# Mutating an antibody against a cation transporter

Target, a cation transporter or one domain of it (residues unprefixed): MPYSTIHDLPEPVRHVLPEHAQEIFKAAFNSAYSEYGSESTAMRVAWAAVKKKYMKNTEGHWVIHTQPKK

Starting Fv (heavy chain H:, light chain L:, each numbered sequentially): VH: EVQLVESGGDLVKPGGSLKLSCAASGFTFSDYQMSWVRQTPDKRLEWVATILAKRGRTYYPDTVKGRFTISRDNAKNTLYLQMSSLKSEDTAMYYCTRVGSEGKYSTLAMDYWGQGTSVTVSS VL: NIMMTQSPSSLAVSAGEKVTMNCKSSQSLNDEEGVLKFLAWYQQKPGQSPKLLIYWGYIRHSGVPDRFTGSGSGTDFTLTISSVQTEDLAVYYCHQYLNDDNRTFGGGTKLEIK

Predicted structure:
């Protein structure tokens, strides 16, 4: 598993995401990396997973949105 | 203390083969992605190979793909580079590198480098 | 392959001066959200192996003095040394690690102290 805990995530990712979004990022990255063996693909999948539940608001913060996109 | 010690560099003729070793200590070797990077006589740096931690999946640039094989022996804390069909362009100092920080993908940069072992390919 | 171009190729300055050196990539090194910048800087002093200075574009590696600053985004990145010291004599390399099978270095910038 590339990231064992959310504290192992890259510092820039930890800086911008709330803790629950970091768990989503970690889980999706680890799963995609295991399946595809590609860091760039795993990064795209991880961000896509975060964006299903979180959105960047007008103030630049990542918050849960009320209508999930699938 | 993290240490990486390369060995096995030599003078070889074009078309020859050579196997490099890197002895690792001071960290849990099996947790880290490892790479080889070479420095040519003109001081340019070239990434040569990467091997992932526990699964041993490997990556190479097109310049060495099919000629070089990176491998690891986690029980011996040793990284290897098997080189074949050597060319004059392969003349370089070969560095063993650790990728990441403290068993993690948090940096994905090469945070420790060995002293290098010299390979000369001359006809 | 992602081409990495560093400039200038060399420069000489007096101790205490500010130094700026540049690294340009042939394609963006940002992730999709612009959060991660897949760019590192390495320092190689004479007779030594390279050492990591900066990763993710701007994060200083442990033990790196705060006079070293990485900045930039996309295709244009800068390493700045705010007040150069004599021990900073080295060649500085940028390095991109965007993709698993394409990890390239710039040609280096040689910094000399007069």
């Amino acid at each position: 598993m590339p990231y064992s805990t959310i504290h192992d995530l890259p510092e820039p990712v930890r800086h911008v995401l709330p803790e629950h979004a970091q768990e989503i990022f970690k889980a999706a990255f680890n799963s995609a990396y295991s399946e595809y063996g590609s860091e760039s693909t795993a990064m795209r999948v991880a961000w896509a997973a975060v964006k299903k539940k979180y959105m960047k608001n007008t103030e630049g913060h990542w918050v849960i949105h009320t209508q999930p996109k699938k | 203390e993290v240490q990486l010690v390369e060995s096995g560099g030599d003078l070889v003729k074009p078309g020859g083969s050579l196997k490099l070793s890197c002895a690792a200590s001071g960290f849990t070797f099996s947790d880290y992605q490892m790479s080889w990077v070479r420095q040519t006589p003109d001081k340019r740096l070239e990434w040569v190979a990467t091997i992932l931690a526990k699964r041993g999946r490997t990556y190479y640039p097109d310049t060495v793909k099919g000629r070089f094989t990176i491998s690891r022996d986690n029980a011996k804390n040793t990284l290897y580079l098997q080189m074949s069909s050597l060319k004059s362009e392969d003349t370089a100092m070969y560095y063993c590198t650790r990728v990441g920080s403290e068993g993690k993908y948090s940096t994905l940069a090469m945070d420790y480098w060995g002293q290098g072992t010299s390979v000369t390919v001359s006809s | 392959n992602i081409m990495m171009t560093q400039s200038p190729s060399s420069l000489a300055v007096s101790a205490g001066e500010k130094v700026t050196m540049n690294c340009k990539s042939s394609q963006s090194l940002n992730d999709e959200e612009g959060v991660l910048k897949f760019l590192a800087w390495y320092q190689q002093k004479p007779g030594q192996s390279p050492k990591l200075l900066i990763y993710w574009g701007y994060i200083r590696h442990s033990g790196v003095p705060d006079r070293f600053t990485g900045s930039g985004s996309g295709t244009d990145f800068t390493l700045t040394i705010s007040s150069v010291q004599t021990e900073d004599l080295a060649v500085y390399y940028c390095h991109q690690y965007l993709n698993d099978d394409n990890r390239t270095f710039g040609g280096g910038t040689k910094l000399e102290i007069k």

All structures and outcomes here are model predictions, not experimental measurements.

## Step 1: L:Leu36 to Phe

Is L:Leu36 to Phe likely to harm binding?

Prediction: No, it likely helps, and it becomes the running best.

Both side chains at this CDR-L1 position rest against the target's Pro10, Pro12, Val13 and Met43, but a broad ring may cover that nonpolar patch better. The pose also shifts, adding CDR-H2 packing and losing hydrogen bonds to Tyr36, Gly37 and Trp47.

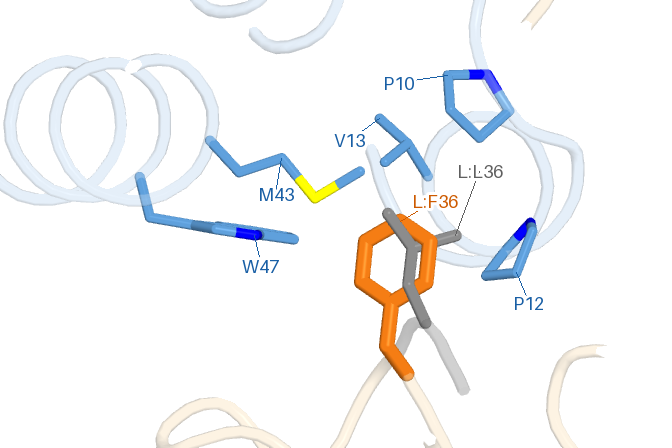
L:Leu36 to Phe beside Pro10, Pro12, Val13, Met43 and Trp47, with the old side chain gray, the new orange and target residues blue. Here and below, any dashes link polar atoms that lie close in one sampled model; some don't hold up in repeat predictions, and the text doesn't count them.

## Step 2: H:Lys104 to Tyr

Any binding penalty from H:Lys104 to Tyr?

Prediction: Yes, a large one.

The CDR-H3 lysine lies against the target's Asp8, where a positive charge is plausibly welcome. With tyrosine, no reliable pose emerges, so the cause stays uncertain.

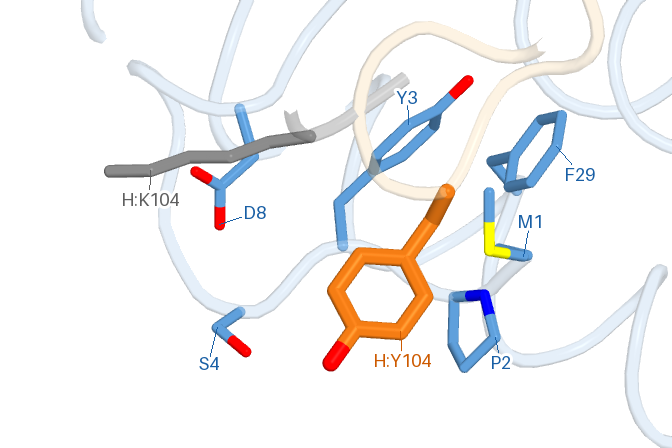
H:Lys104 to Tyr, overlaid on the earlier pose, near Pro2, Tyr3, Asp8 and Phe29.

## Step 3: H:Leu52 to Gly

What happens to binding when the binder carries H:Leu52 to Gly?

Prediction: It probably deteriorates sharply.

Leucine in CDR-H2 leans on the target's Ser38. Glycine makes no lasting contact, and nearby H:Lys54 loses Gly37. Removing the side chain may leave a gap and loosen the loop.

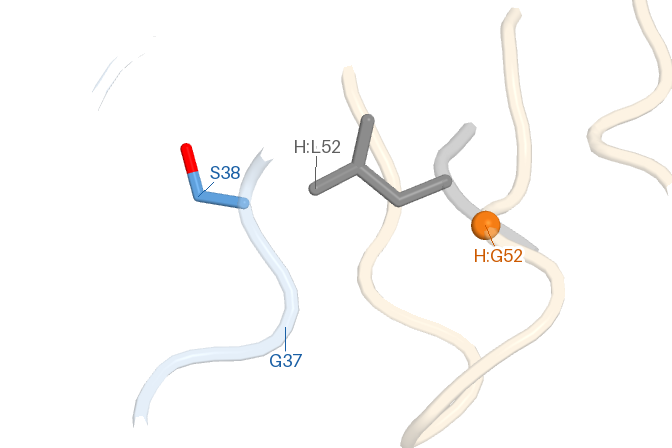
H:Leu52 to Gly beside Gly37 and Ser38.

## Step 4: H:Gln33 to Asn and L:Asp100 to Glu

If we introduce H:Gln33 to Asn with L:Asp100 to Glu, should the binder improve?

Prediction: No, expect a decline.

In CDR-H1, glutamine grazes the target's Glu39, whereas asparagine hydrogen-bonds to it and Tyr33. In CDR-L3, glutamate keeps aspartate's bond to Ser40 and adds bonds to Ser38 and the backbone, but brings negative charge near Glu39. Repulsion may outweigh the new bonds, though this step cannot separate the mutations.

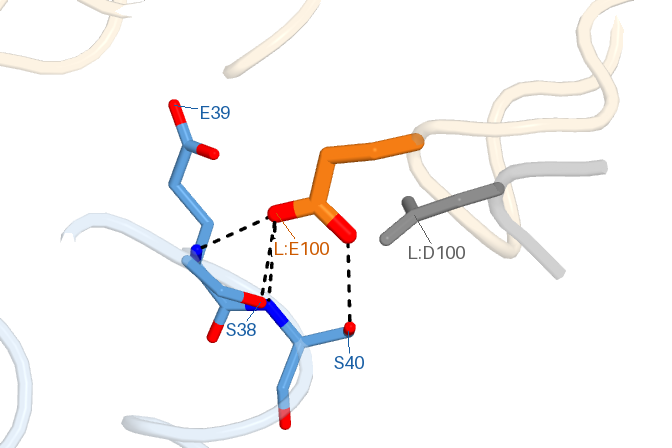
L:Asp100 to Glu beside Ser38, Glu39 and Ser40.

## Step 5: H:Lys54 to Val and L:Asp100 to Glu

Might H:Lys54 to Val with L:Asp100 to Glu make a weaker binder?

Prediction: Yes, a weaker one.

The shorter valine in CDR-H2 keeps the target's Tyr33 and Gly37 but loses Ser34. Glutamate moves its hydrogen bond from Ser40 to Ser38. Either mutation could be responsible.

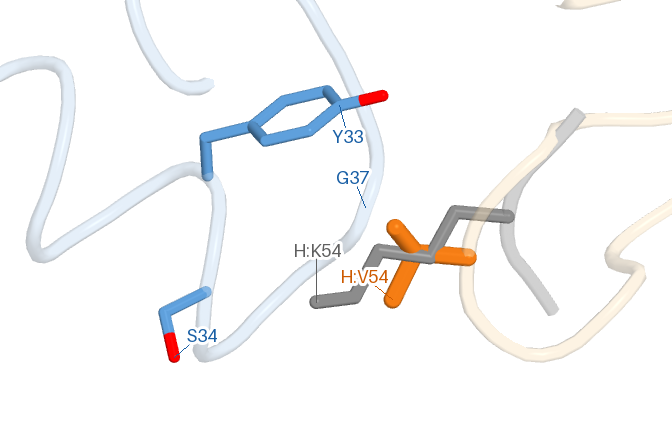
H:Lys54 to Val beside Tyr33, Ser34 and Gly37.

## Step 6: L:Phe36 to Lys

Is L:Phe36 to Lys likely to harm binding?

Prediction: Yes, severely.

The ring covers the target's Pro10, Pro12, Val13 and Met43, and the lysine variant finds no dependable pose. This patch presumably cannot repay the cost of stripping water from a charge.

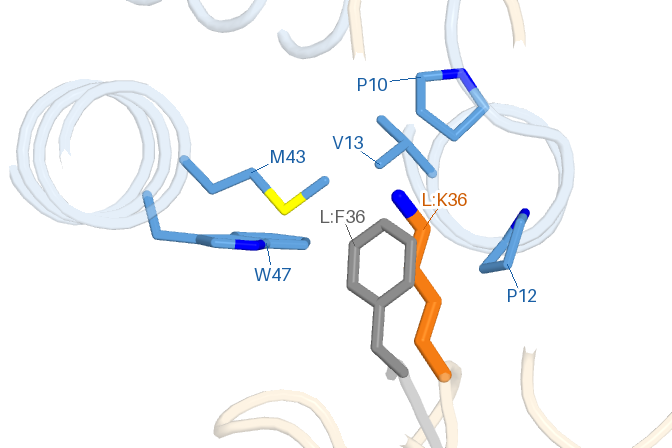
L:Phe36 to Lys, overlaid on the earlier pose, near Pro10, Pro12, Val13, Met43 and Trp47.

## Step 7: L:Phe36 to Ile

Any binding penalty from L:Phe36 to Ile?

Prediction: Yes, a heavy one.

Isoleucine retains the target's Pro12, Val13 and Met43 but misses Pro10, which both leucine and phenylalanine reach. Hydrogen bonds to Tyr36 and Trp47 return elsewhere without rescuing it. Shape and reach seem to matter alongside hydrophobicity.

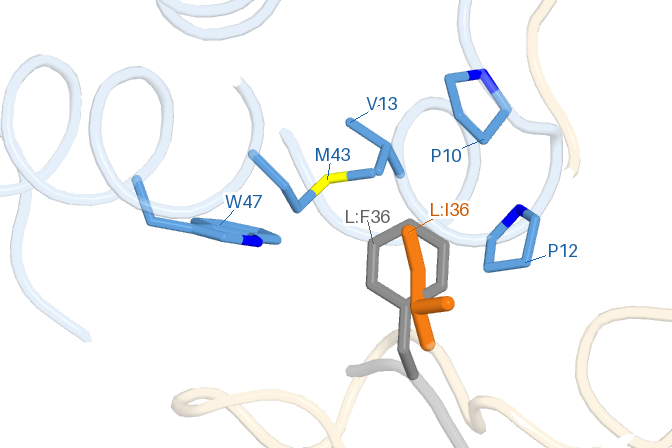
L:Phe36 to Ile beside Pro10, Pro12, Val13, Met43 and Trp47.

## Step 8: L:Glu33 to Asp

What happens to binding with L:Glu33 to Asp?

Prediction: It probably deteriorates.

Both acids in CDR-L1 form a salt bridge with the target's Lys51, touch Trp62 and bond to Lys56 through their backbone. Only glutamate also packs against Trp47 and Lys51, so its extra methylene appears useful.

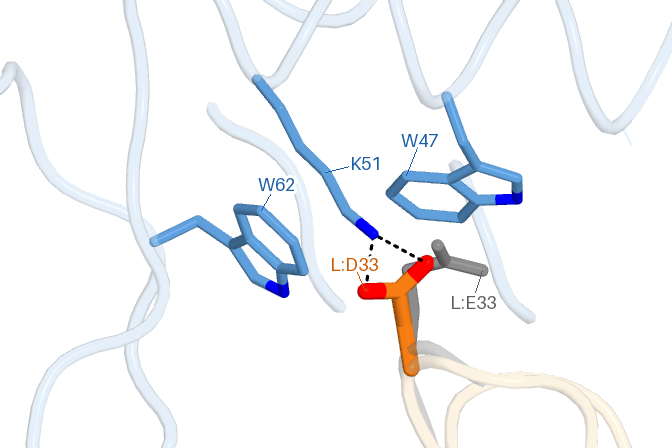
L:Glu33 to Asp beside Trp47, Lys51 and Trp62.

## Step 9: L:Tyr58 to Phe

If we introduce L:Tyr58 to Phe, should the binder improve?

Prediction: No, expect a steep decline.

The CDR-L2 tyrosine only brushes the target's Pro12. Phenylalanine has no stable contact, and neighboring L:Ile59 loses Glu11. These small changes do not explain so large a drop.

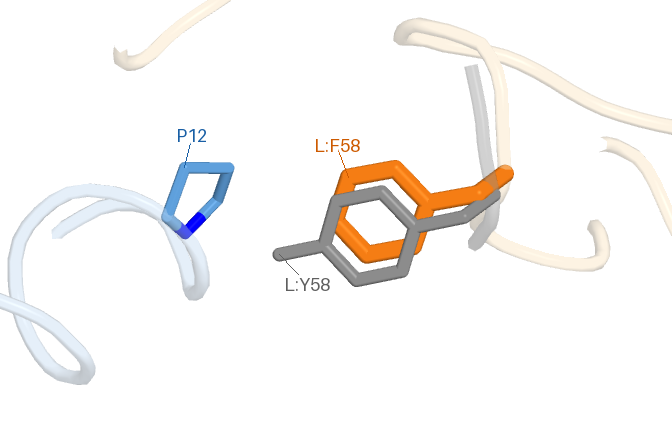
L:Tyr58 to Phe beside Pro12.

## Step 10: H:Gln33 to Asn

Might H:Gln33 to Asn alone weaken the binder?

Prediction: Yes, it comes out weaker.

Glutamine's light contact with the target's Glu39 gives way to an equally faint one with Tyr33. As in step 4, H:Arg55 loses its bond to the Ser34 backbone. Asparagine is thus unfavorable even without L:Asp100 to Glu.

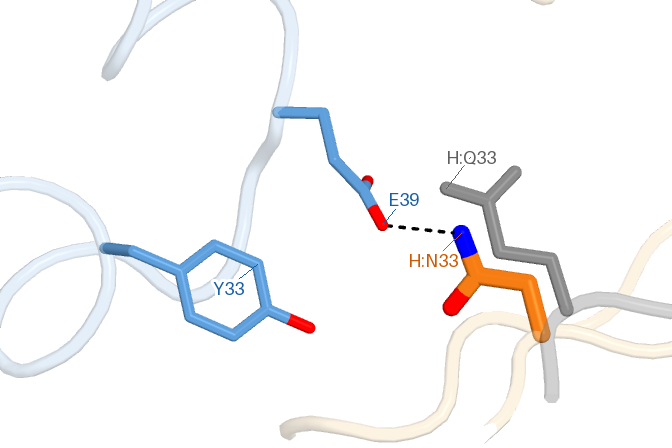
H:Gln33 to Asn beside Tyr33 and Glu39.

## Step 11: L:Phe36 to Asp

Is L:Phe36 to Asp likely to harm binding?

Prediction: Yes, greatly.

The ring's packing on the target's Pro10, Pro12, Val13 and Met43 is given up, and no trustworthy pose results. Together with lysine, this suggests the patch rejects either charge.

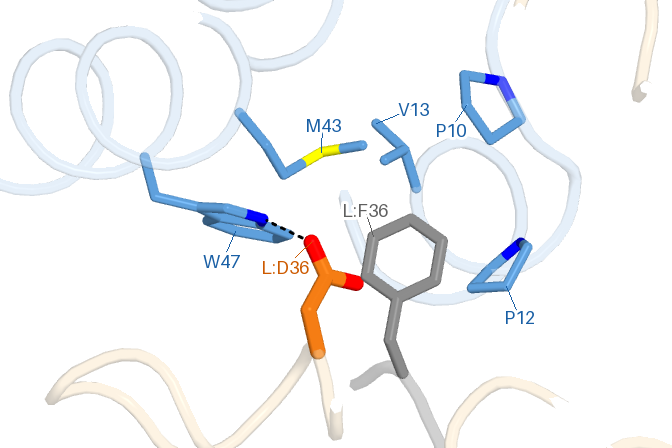
L:Phe36 to Asp, overlaid on the earlier pose, near Pro10, Pro12, Val13, Met43 and Trp47.

## Step 12: H:Arg55 to Thr

Any binding penalty from H:Arg55 to Thr?

Prediction: Yes, a large one.

This CDR-H2 arginine hydrogen-bonds to the backbone of the target's Ser34 and Glu35, at a helix end where carbonyls tend to be exposed. Threonine merely skims Tyr36 and Gly37, probably too short to replace those bonds.

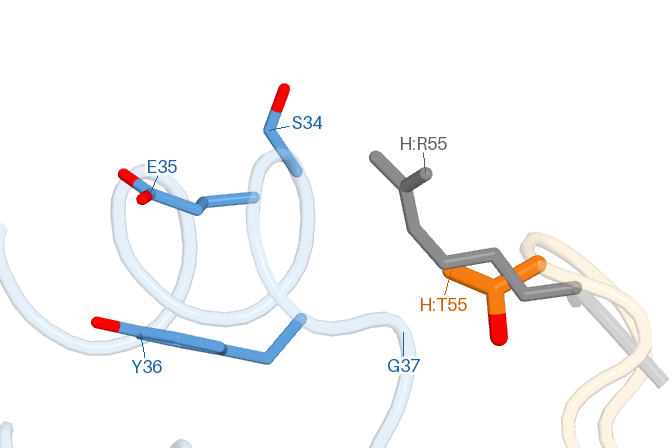
H:Arg55 to Thr beside Ser34, Glu35, Tyr36 and Gly37.

## Step 13: L:Asp31 to Asn

What happens to binding with L:Asp31 to Asn?

Prediction: It probably improves, making this the running best.

Either side chain in CDR-L1 only grazes the target's Trp47. However, L:Phe36 now packs against Trp47, while L:Ile59 loses Pro12. A neutral amide may sit more comfortably than a charge beside this nonpolar surface.

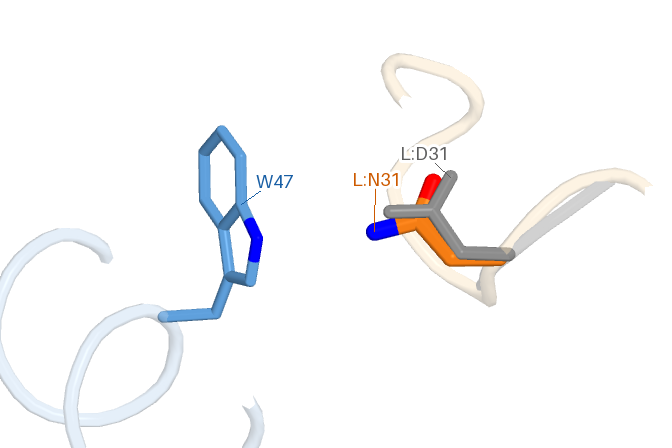
L:Asp31 to Asn beside Trp47.

## Step 14: H:Gln33 to Thr

If we introduce H:Gln33 to Thr, should the binder improve?

Prediction: No, expect a decline.

In the current running best, glutamine hydrogen-bonds to the target's Glu39, which threonine scarcely reaches. Like asparagine, it may be too short to hold that contact reliably.

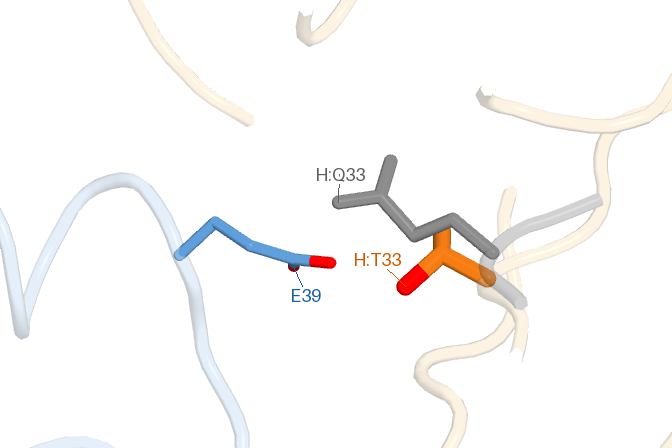
H:Gln33 to Thr beside Glu39.

## Step 15: H:Leu108 to Phe and L:Asn30 to Leu

Might H:Leu108 to Phe with L:Asn30 to Leu make a weaker binder?

Prediction: No, a stronger one, and the pair joins the running best.

In CDR-H3, leucine hardly meets the target's Glu39, whereas phenylalanine packs against Phe29, Glu39 and Met43. H:Tyr105 also gains a backbone bond to Tyr3. Position L:30 in CDR-L1 has no persistent contact before or after. The ring may fill unused space, but neither mutation is tested alone.

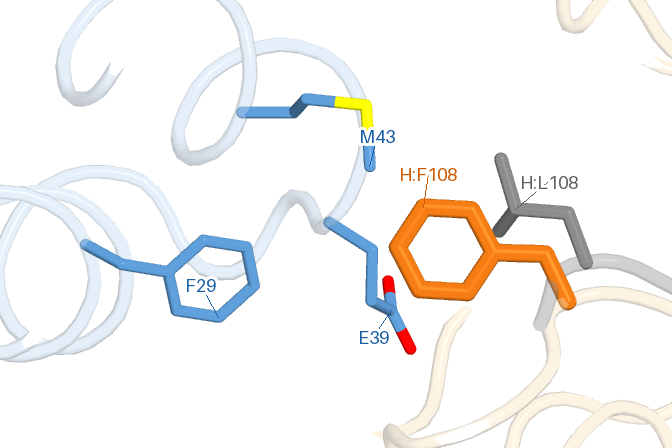
H:Leu108 to Phe beside Phe29, Glu39 and Met43.

## Step 16: L:Val35 to Tyr

Is L:Val35 to Tyr likely to harm binding?

Prediction: Yes, severely.

Valine in CDR-L1 nestles against the target's Pro12, Val16 and Trp47. Tyrosine loses Pro12 and hydrogen-bonds to Lys56 and Trp62. The pose shifts, costing heavy-chain bonds to Glu35 and Glu39, which suggests a poor fit for the ring.

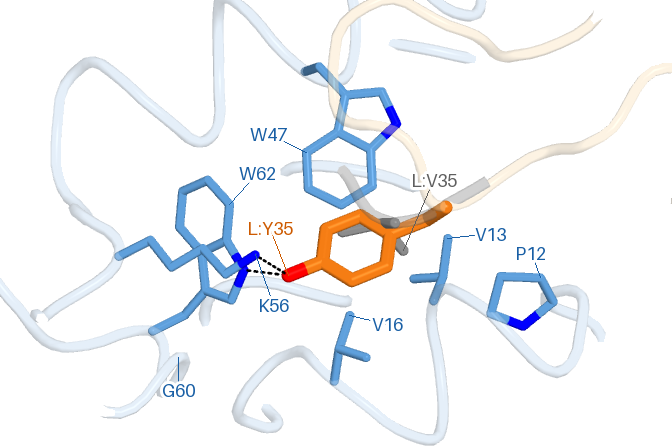
L:Val35 to Tyr beside Pro12, Val16, Trp47, Lys56 and Trp62.

## Step 17: L:Val35 to Asp

Any binding penalty from L:Val35 to Asp?

Prediction: Yes, a large one.

Aspartate keeps the target's Val16 and Trp47, adding a salt bridge to Lys56 and a hydrogen bond to Trp62. Like tyrosine, it loses Pro12. New polar bonds apparently cannot replace valine's compact, nonpolar fit.

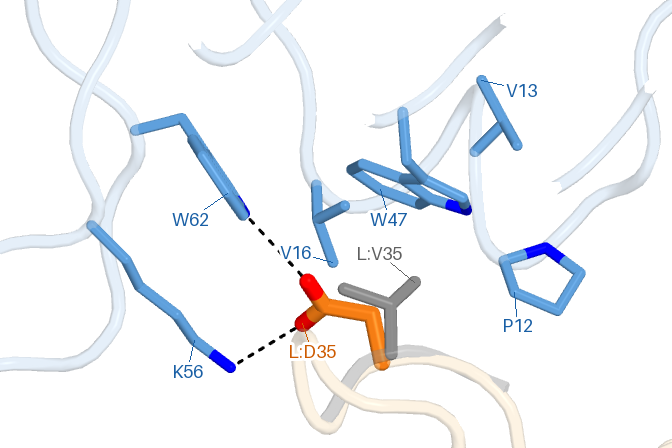
L:Val35 to Asp beside Pro12, Val16, Trp47, Lys56 and Trp62.

## What this target wants

The best design overall comes from step 15 and carries L:Leu36 to Phe, L:Asp31 to Asn, H:Leu108 to Phe and L:Asn30 to Leu. It is predicted to be far better than the start, with a confidently modelled interface.

Final design: VH: EVQLVESGGDLVKPGGSLKLSCAASGFTFSDYQMSWVRQTPDKRLEWVATILAKRGRTYYPDTVKGRFTISRDNAKNTLYLQMSSLKSEDTAMYYCTRVGSEGKYSTFAMDYWGQGTSVTVSS VL: NIMMTQSPSSLAVSAGEKVTMNCKSSQSLLNEEGVFKFLAWYQQKPGQSPKLLIYWGYIRHSGVPDRFTGSGSGTDFTLTISSVQTEDLAVYYCHQYLNDDNRTFGGGTKLEIK

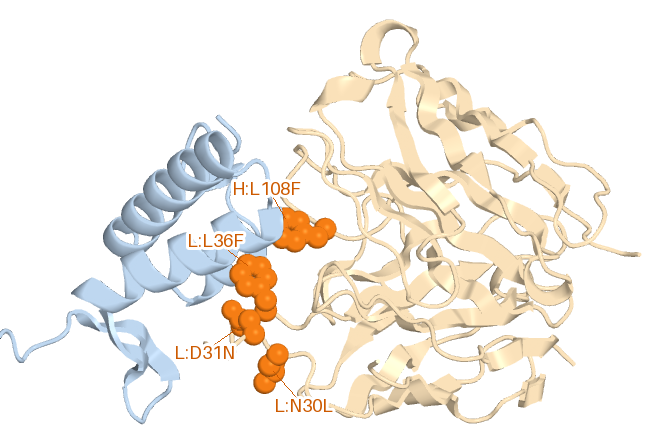
The final complex, with the target pale blue, the binder pale orange and side chains that differ from the start as orange spheres.

On the target's nonpolar surface around Pro10, Pro12, Val13, Val16, Met43 and Trp47, the predictions favor an aromatic ring at L:36, compact valine at L:35 and neutral asparagine at L:31. The best design extends this packing to Phe29 with H:Phe108, although that mutation shares its credit with L:Leu30.

At the polar contacts, they favor side chains with reach: L:Glu33 for Lys51, H:Gln33 for Glu39 and H:Arg55 for the Ser34 and Glu35 backbone. They also favor keeping H:Leu52 against Ser38, H:Lys104 and L:Tyr58, and give no reason to replace H:Lys54 or L:Asp100.

They disfavor charge at L:35 or L:36, tyrosine at L:35, isoleucine at L:36, and shortening those polar contacts. Against this target, extra hydrogen bonds do not appear to make up for lost nonpolar fit.